# Shaping a nanobody against a PsbP domain protein

Our target is a PsbP C-terminal domain-containing protein from a Gracilibacteria bacterium.

Target sequence: MQKIIVYLLASMLLLSSCGGNSENPAPKLSQGQPTLLSSGSGFEMYTPEKWSQEGEENLPTPYLGELVLSLRSPSKNYGFSHNLIILKKSLETLVNSSQYSIMNNRATKSKYIQYEKIDAYPIRFRDSDSSRVYIFDAKYNNQTPKLRFIQTAKVCGSDVYLLHFAISLNRSPDDYIKLLETFHCK

Starting nanobody, numbered sequentially rather than by an antibody scheme: QVQLQESGGGLVQAGGSLRLSCAASGRTDSLNFMGWFRQAPGKEREFVTAIVVFTGNTNYADSVKGRFTISRDNAKNTAYLQMNSLKPEDTAVYYCAGTNSLGYSSVSDYDYWGQGTQVTVSS

The two are predicted to dock like this:
């Protein structure tokens, strides 16, 4: 109990002091949900305020890279928490963010169970780079519920980040896409 | 779901040139890479070259850089391997390969393979 409270307080204090700035302002979400600026290896991004970090051993992740951020919601929806996973990988071939997102979708969609494409379209990060977001419903495996995935990629120099939200089927992707668009290379 | 068929192999003298073709059919719009591998007698299948299907960016093994060129004809759904300045050590069965993975340089990256075409370089 005491250790958990201390970590939460320290985490909130650090994130409060690093709240949005004029160059990277907090996004305007549809219901005004609170966000905070989160950082990882080589990036920063606004994330839902109440989501907490968890260890990589507890996540059924796609395996293509280094886990650099892993957050989950405090409440479960049908036994599964909403989550954000960010993976980092070195680029081995010269492609842009949109091209990498397309390649990744092609490489990974068959690894899901009951994959159903909902939508895919261009998005724009605040640095004016474009990518392609994929929205699909699927199961990770036979042990997980069907979830809504919102996935895209962002190239930062010689590195690429794979950005993954997994949310419940009844939730609109729109606010999560706004959060993805705040991803900033450092 | 993807079928690959090589052609253009044969016997050629050292210093000569040869062009291999790989016709792809089926659901080829799902491929990230097309590539060429080769296997000499008694050796493991090794990477030669690959092309990113929708950008045209290329990657080569060091042993063939400057001598071999991979290219692709979008209309014919065909990849080509132009082999120049051939050496006896280029003698091998050449395999066309295709994948939708994010890796390109290992045999294990590739899901689809042709049956191979023999290239023999005589001294």
């Amino acid at each position: 109990m005491q250790k958990i409270i201390v970590y939460l307080l320290a985490s909130m204090l650090l994130l409060s002091s690093c709240g949005g700035n004029s160059e990277n302002p907090a996004p305007k979400l549809s219901q005004g949900q609170p966000t905070l600026l989160s950082s990882g290896s080589g990036f920063e991004m606004y994330t839902p305020e109440k989501w907490s970090q968890e260890g990589e051993e507890n996540l059924p992740t796609p395996y293509l890279g280094e886990l650099v951020l892993s957050l989950r919601s405090p409440s479960k929806n049908y036994g599964f928490s909403h989550n954000l996973i960010i993976l980092k990988k070195s680029l081995e071939t010269l492609v842009n963010s949109s091209q990498y997102s397309i390649m990744n979708n092609r490489a990974t969609k068959s690894k899901y169970i009951q994959y159903e494409k909902i939508d895919a379209y261009p998005i724009r990060f605040r640095d004016s780079d474009s990518s392609r977001v994929y929205i699909f419903d699927a199961k990770y495996n036979n042990q997980t519920p069907k979830l809504r995935f919102i996935q895209t990629a962002k190239v930062c120099g010689s590195d690429v980040y794979l950005l993954h939200f997994a949310i419940s089927l009844n939730r609109s992707p729109d606010d999560y896409i706004k959060l993805l668009e705040t991803f900033h290379c450092k | 779901q993807v079928q690959l068929q090589e052609s253009g192999g044969g016997l050629v003298q050292a210093g000569g040139s040869l062009r291999l073709s790989c016709a792809a059919s089926g659901r080829t719009d799902s491929l990230n890479f097309m590539g060429w591998f080769r296997q000499a007698p008694g050796k493991e299948r090794e990477f030669v070259t690959a092309i990113v299907v929708f950008t045209g960016n290329t990657n080569y093994a060091d042993s063939v850089k400057g001598r071999f060129t991979i290219s692709r004809d979008n209309a014919k759904n065909t990849a080509y391997l132009q082999m120049n300045s051939l050496k006896p050590e280029d003698t091998a069965v050449y395999y066309c390969a295709g994948t939708n993975s994010l890796g390109y340089s290992s045999v294990s990256d590739y899901d689809y393979w042709g049956q191979g075409t023999q290239v023999t370089v005589s001294s």

Every structure and outcome we discuss is a computed prediction, and none has been tested in the laboratory.

## CDR1 and CDR2 at the target helix

Let's begin with Asn32Thr, in the binder's CDR1. The asparagine hydrogen-bonds to the backbone of target Met103 and rests against both Met103 and Arg106. If the binder takes on this mutation, its engagement with the target will likely be severely impaired. No reliable bound arrangement emerges, perhaps because threonine, though polar, cannot reach the backbone as the amide does.

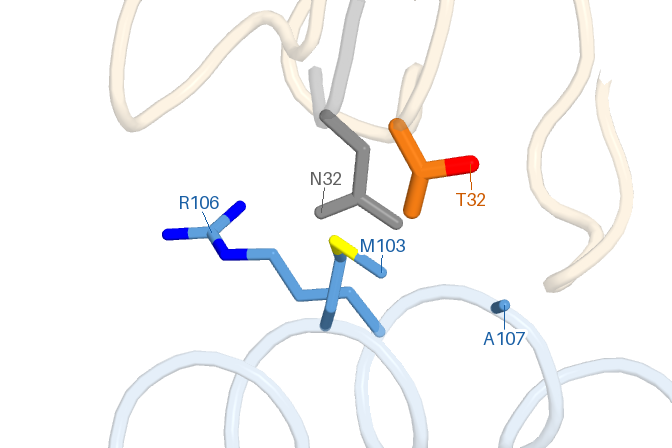
Asn32Thr beside target Met103, Arg106 and Ala107, with the old side chain gray, the new one orange and the target's residues blue. Only one of the repeated predictions is pictured each time, with dashes for its possible hydrogen bonds; the description keeps to bonds found in a majority of the models.

Now take Phe54Val, in CDR2, where the ring lies against target Gln99, Met103 and Arg106. The complex with this mutant is predicted to be tighter than with the parent sequence, our best design so far. Valine keeps only the Met103 contact, but binder Val52 now meets that methionine too. A smaller side chain may let the loop settle closer. We carry Phe54Val forward.

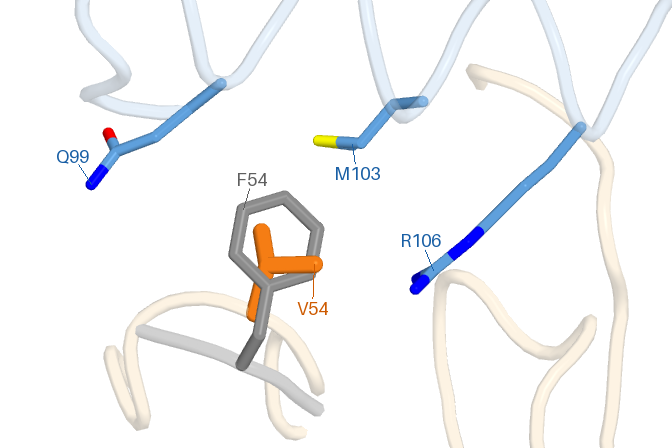
Phe54Val beside target Gln99, Met103 and Arg106.

Consider Asn32Lys/Asn57Ile/Ser101Gln. In the binder, Asn32 bonds to the backbone of target Met103, Asn57 bonds to that of target Leu94, and Ser101 grazes target Ala107. All told, this mutant is expected to bind far more weakly. It has no convincing placement on the target. Removing those hydrogen-bonding amides could be responsible, but we cannot separate the mutations.

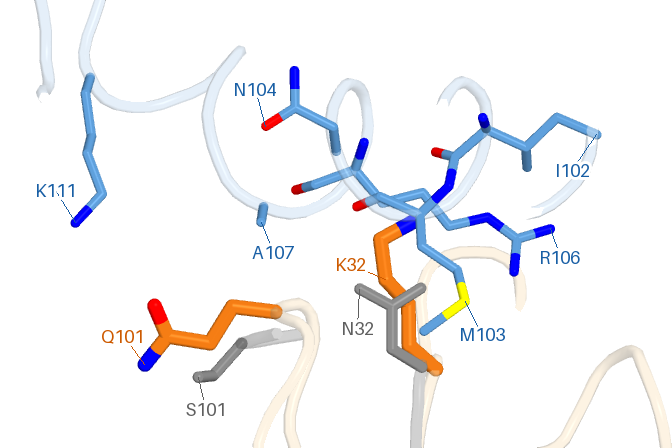
Asn32Lys and Ser101Gln, overlaid on the parent's pose, near target Met103, Arg106 and Ala107.

In Asn32Met/Phe33Thr/Ser101Val, binder positions 32 and 101 change again, along with Phe33, which leans on target Thr93 and Met103. With these in place, the model suggests much poorer binding, and the complex is too uncertain to inspect. Losing an amide and an aromatic ring together may leave target Met103 poorly held.

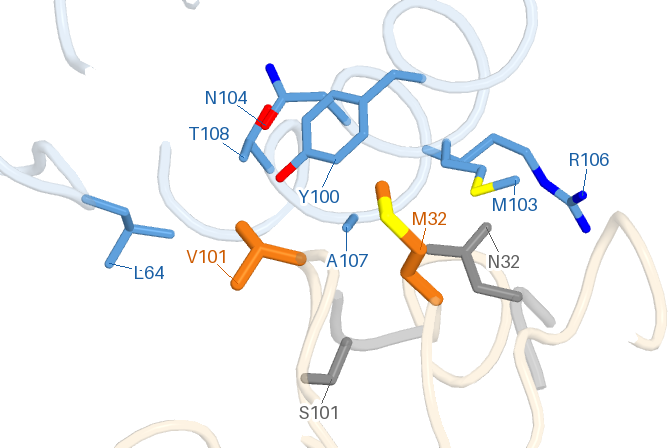
Asn32Met and Ser101Val near target Met103, Asn104, Arg106 and Ala107.

## CDR3 and CDR1 along the target loop and helix

We turn to Tyr104Leu, in CDR3. The tyrosine touches Glu92 in a target loop and hydrogen-bonds to its backbone. Predicted binding by this mutant resembles that of the parent sequence. The leucine contacts target Glu92 and Thr93 and bonds to Glu92 through its own backbone. Binder Asn59 and Ser105 also gain hydrogen bonds to that residue, while binder Val52 loses target Met103. These changes seem to cancel, so the tyrosine stays.

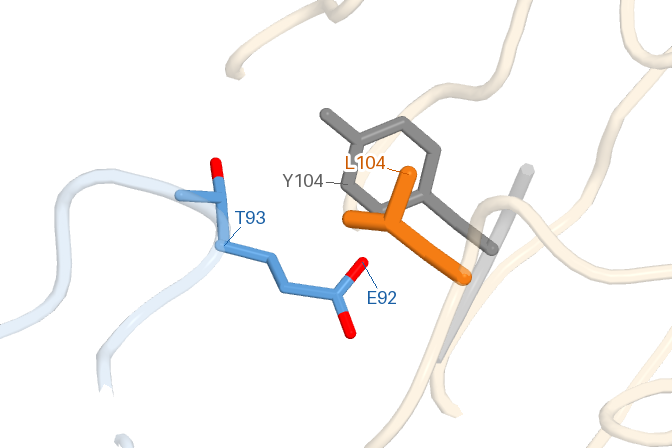
Tyr104Leu beside target Glu92 and Thr93.

Next comes Leu31Asn/Asn32Gln/Leu102Glu. Binder Leu31 bonds through its backbone to target Arg106, Asn32 holds target Met103, and Leu102 nestles among target Tyr100, Met103, Asn104 and Ala107. The computed verdict is a large loss, with no dependable complex. Glutamine may place its amide too far out, and glutamate brings charge to a largely nonpolar patch; either could contribute.

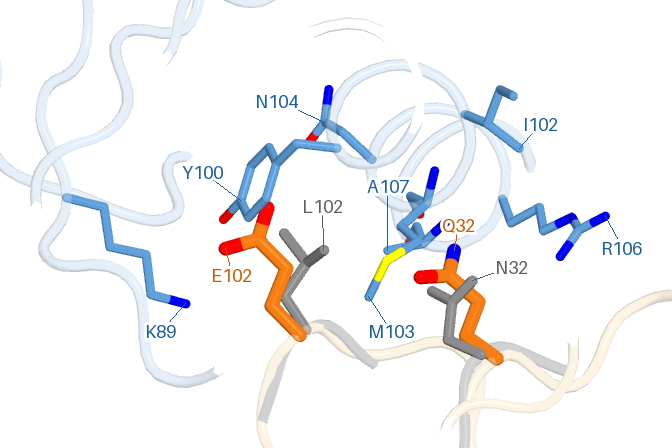
Leu102Glu and Asn32Gln, overlaid on the parent's pose, near target Tyr100, Met103, Arg106 and Ala107.

What about Asn32Leu alone, replacing the amide that bonds to the target's Met103 backbone? If the binder takes this on, we expect its engagement to be greatly impaired. The model cannot place it with confidence. Leucine has roughly asparagine's shape without its hydrogen-bonding groups, which suggests that filling the space is not enough.

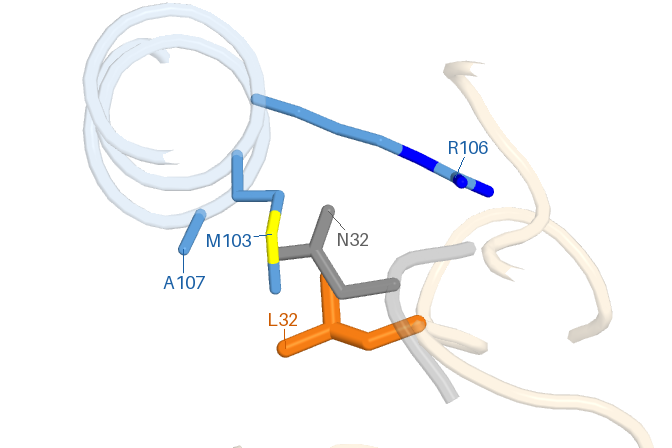
Asn32Leu beside target Met103, Arg106 and Ala107.

Tyr104Val takes us back to the ring that rests on target Glu92. The modelled complex is likely looser than with the parent sequence, and its geometry is uncertain. Since leucine is tolerated here, an aromatic ring seems unnecessary. Valine may be too short, or may branch too close to the backbone.

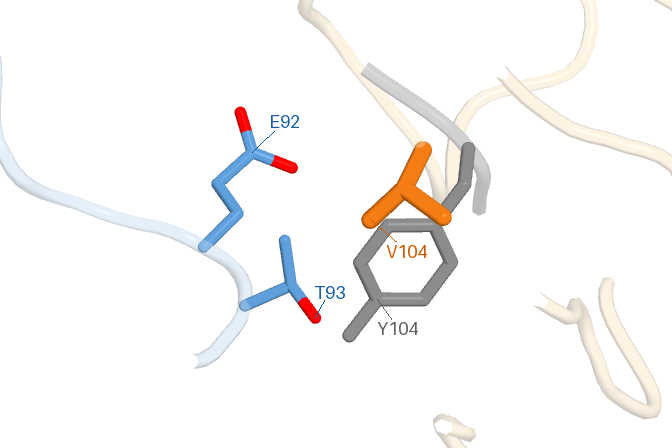
Tyr104Val beside target Glu92 and Thr93.

With Asn32Ala, we trim the side chain lying against target Met103 and Arg106 to a methyl group. Overall, the mutant is predicted to bind much more weakly, and no clear binding mode appears. Alanine is unlikely to crowd anything, so the missing amide is the simplest explanation it shares with threonine and leucine.

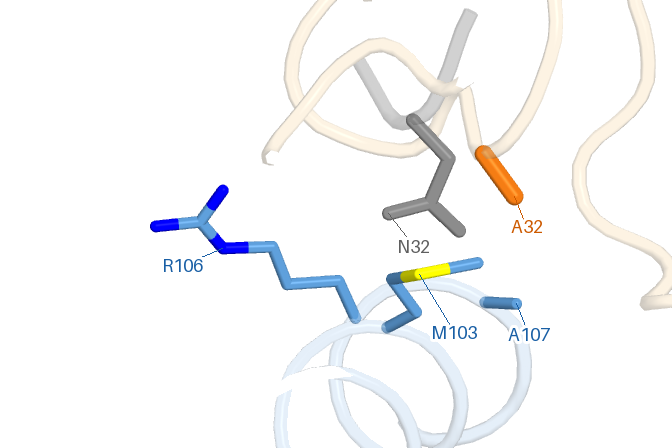
Asn32Ala beside target Met103, Arg106 and Ala107.

Leu102Trp enlarges the binder residue that sits among target Tyr100, Met103, Asn104 and Ala107. With tryptophan in place, the prediction is far worse binding. We get no trustworthy contacts to examine, but a reasonable inference is that the rigid indole is too big for this spot.

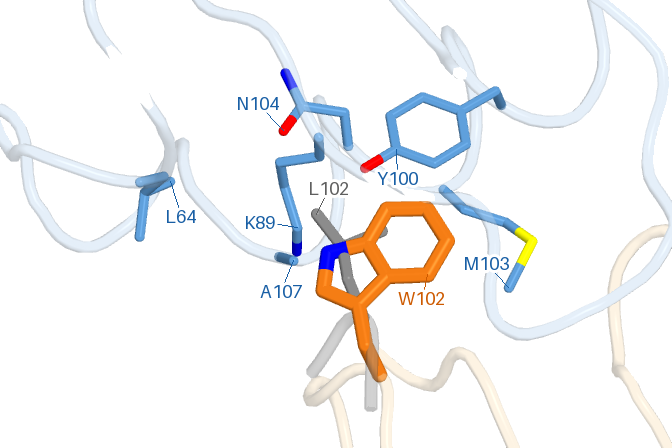
Leu102Trp near target Leu64, Tyr100, Met103, Asn104 and Ala107.

## The binder loops around target Met103

Now consider Val52Ser, in CDR2, where valine contacts target Thr93 and Met103. Computed binding by this mutant far surpasses that of the parent sequence. Serine itself only brushes Met103, while binder Val54 gains target Gln99 and Ile102. Meanwhile, binder Leu102 loses target Tyr100 and Asn104, and binder Tyr104 loses its bond to target Glu92. The smaller residue may let CDR2 shift along the helix, though the contacts do not explain so large a gain. Val52Ser joins the parent sequence.

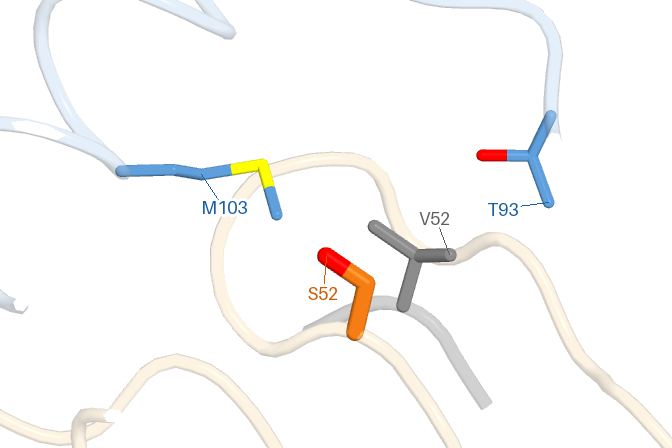
Val52Ser beside target Thr93 and Met103.

Our next mutant is Asp29Ser/Asn32Leu/Val54Phe. Binder Asp29 bonds through its backbone to target Arg106, Asn32 bonds to target Met103, and Val54 touches target Gln99, Ile102 and Met103. The predicted verdict is a heavy loss, without a credible bound structure. That fits what leucine at 32 and phenylalanine at 54 have shown us, and leaves the effect of Asp29Ser unknown.

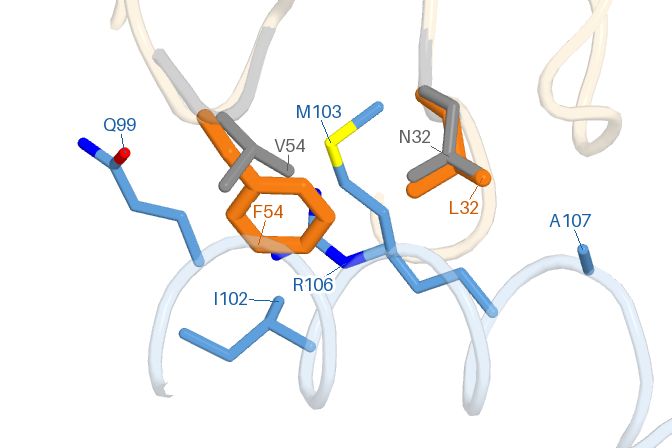
Val54Phe and Asn32Leu, overlaid on the parent's pose, near target Gln99, Ile102, Met103 and Arg106.

Leu102Ile moves the branch point of a binder side chain that now touches target Met103 and Ala107. If the binder adopts it, engagement is expected to be preserved. Isoleucine keeps both contacts and adds target Tyr63 and Tyr100, and binder Ser30 bonds to target Lys109. The extra contacts bring no clear benefit, but a nonpolar residue of this size seems to suit the site. We keep leucine.

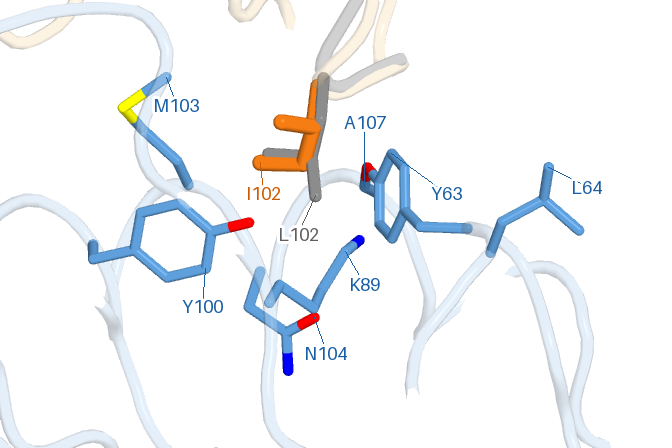
Leu102Ile near target Tyr63, Tyr100, Met103 and Ala107.

Take Ser52Asp/Val53Ala/Tyr104Asp. Binder Ser52 and Val53 only skim target Met103 and Arg106, respectively, and binder Tyr104 now has no consistent partner. This complex is predicted to be much looser than with the parent sequence, and has no well-defined arrangement. One aspartate might be costly to bury beside target Met103, and the other might repel target Glu92, but neither is tested alone.

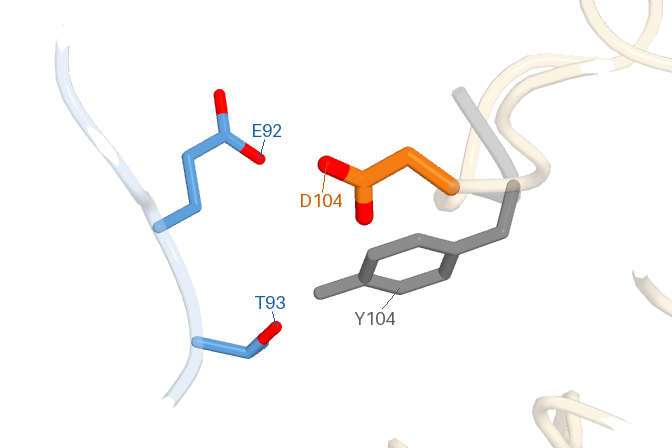
Tyr104Asp, overlaid on the parent's pose, beside target Glu92 and Thr93.

Leu102Asp changes just the binder leucine lying on target Met103 and Ala107. All told, modelled binding is far weaker, and the binder finds no convincing seat. A short, charged side chain probably gives up the nonpolar contact that leucine and isoleucine supply, while paying to shed its water.

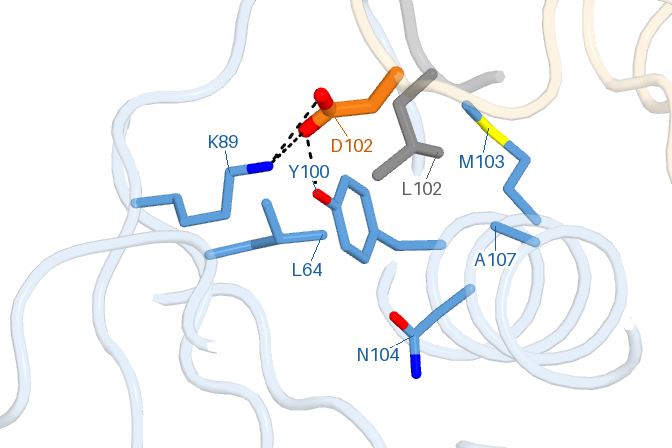
Leu102Asp near target Tyr100, Met103, Asn104 and Ala107.

## The target surface from Glu92 to Ala107

Here is Thr55Asn/Asn57Val/Tyr104Phe. Binder Thr55 touches target Gln99, Asn57 bonds to the backbone of target Leu94, and Tyr104 makes no lasting contact. Predicted binding by this mutant exceeds that of the parent sequence. Binder Asn55 takes over the Leu94 backbone bond and also bonds to Gln99, while Val57 rests on Leu94. Binder Phe104 meets target Glu92 and Thr93.

Elsewhere in the binder, Asn59 bonds to target Thr93, Leu102 regains target Tyr100 and Asn104, and Asp29 loses its bond to target Arg106. The set appears to add packing on the target loop while keeping its backbone satisfied. We carry all three mutations forward.

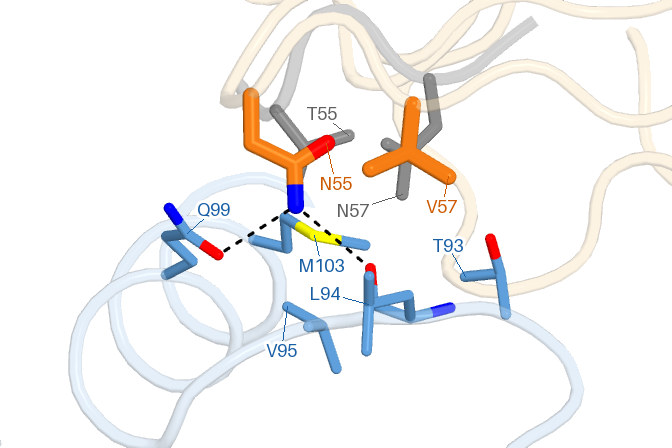
Thr55Asn and Asn57Val near target Thr93, Leu94, Val95 and Gln99.

In Asn32Asp/Phe33Met/Phe104Tyr, we change two CDR1 residues that contact target Met103, plus the ring on target Glu92 and Thr93. With these in place, the binder is expected to bind much worse. No reliable complex is found. Aspartate resembles asparagine in shape, but it is charged and its side chain ordinarily cannot donate a hydrogen bond. That may matter, although the other mutations could share the blame.

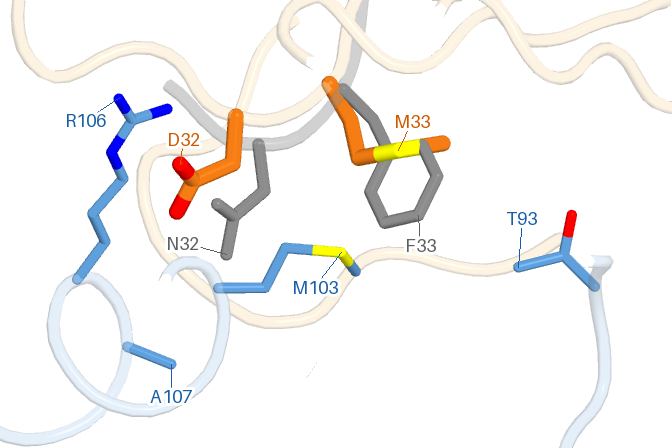
Asn32Asp and Phe33Met, overlaid on the parent's pose, near target Thr93, Met103 and Arg106.

Now try Met34Ile/Ser52Val/Asn100Val. Binder Met34 and Ser52 have no stable contact with the target, and binder Asn100 only grazes target Met103, Arg106 and Ala107. The computed verdict is a gain. In the binder, Val100 settles on target Ala107, Val52 touches target Thr93, and Asp29 recovers its backbone bond to target Arg106.

Added nonpolar contact may explain this, but notice that we have undone Val52Ser. Either the altered CDR2 now suits valine, or the other mutations outweigh its cost. We keep the whole set.

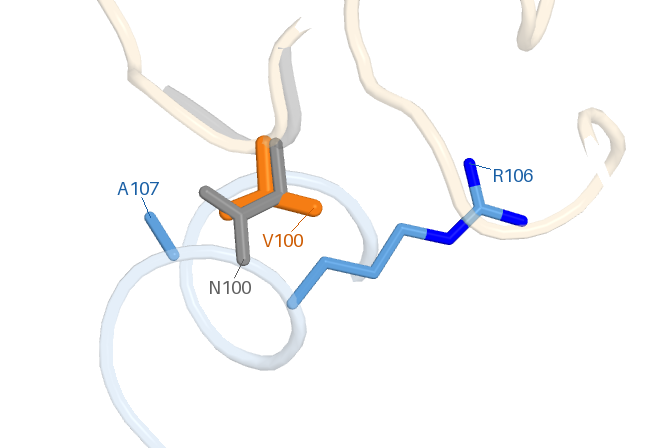
Asn100Val beside target Arg106 and Ala107.

## The whole interface

That mutant is our best overall, and it is predicted to bind far better than the starting nanobody. Its net changes are Met34Ile/Phe54Val/Thr55Asn/Asn57Val/Asn100Val/Tyr104Phe, and its interface is modelled with confidence.

Final sequence: QVQLQESGGGLVQAGGSLRLSCAASGRTDSLNFIGWFRQAPGKEREFVTAIVVVNGVTNYADSVKGRFTISRDNAKNTAYLQMNSLKPEDTAVYYCAGTVSLGFSSVSDYDYWGQGTQVTVSS

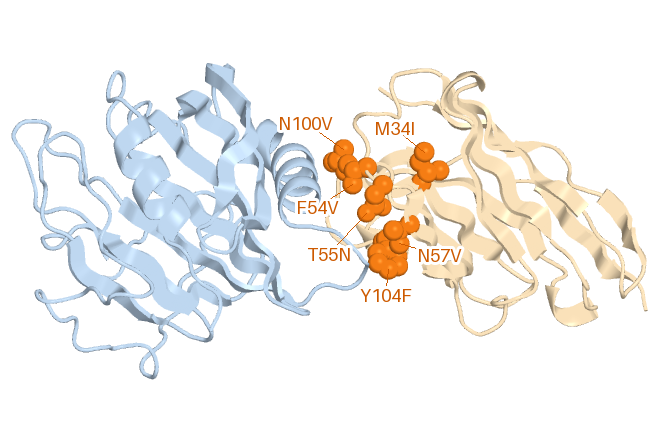
The whole final complex, with the target pale blue, the binder pale orange and the side chains that differ from the start as orange spheres.

So what does this target want? At its helix, the predictions favor a binder that surrounds Met103 and hydrogen-bonds to its backbone through Asn32. They favor a medium-sized aliphatic residue, leucine or isoleucine, at binder position 102, and valine over phenylalanine at 54. Binder Phe33 and Val100 add packing, though neither is tested alone, and the backbone at binder positions 29 and 31 holds target Arg106.

At the target loop from Glu92 to Leu94, the predictions favor binder Asn55, Val57 and Phe104 as a group: an amide for the backbone, with nonpolar side chains alongside. Binder position 52 can carry serine or valine, and the choice may depend on its neighbors.

The predictions argue against replacing binder Asn32, against tryptophan or aspartate at 102, and against valine at 104. More tentatively, since the evidence comes from combined mutations, they favor keeping negative charge away from binder positions 52 and 104.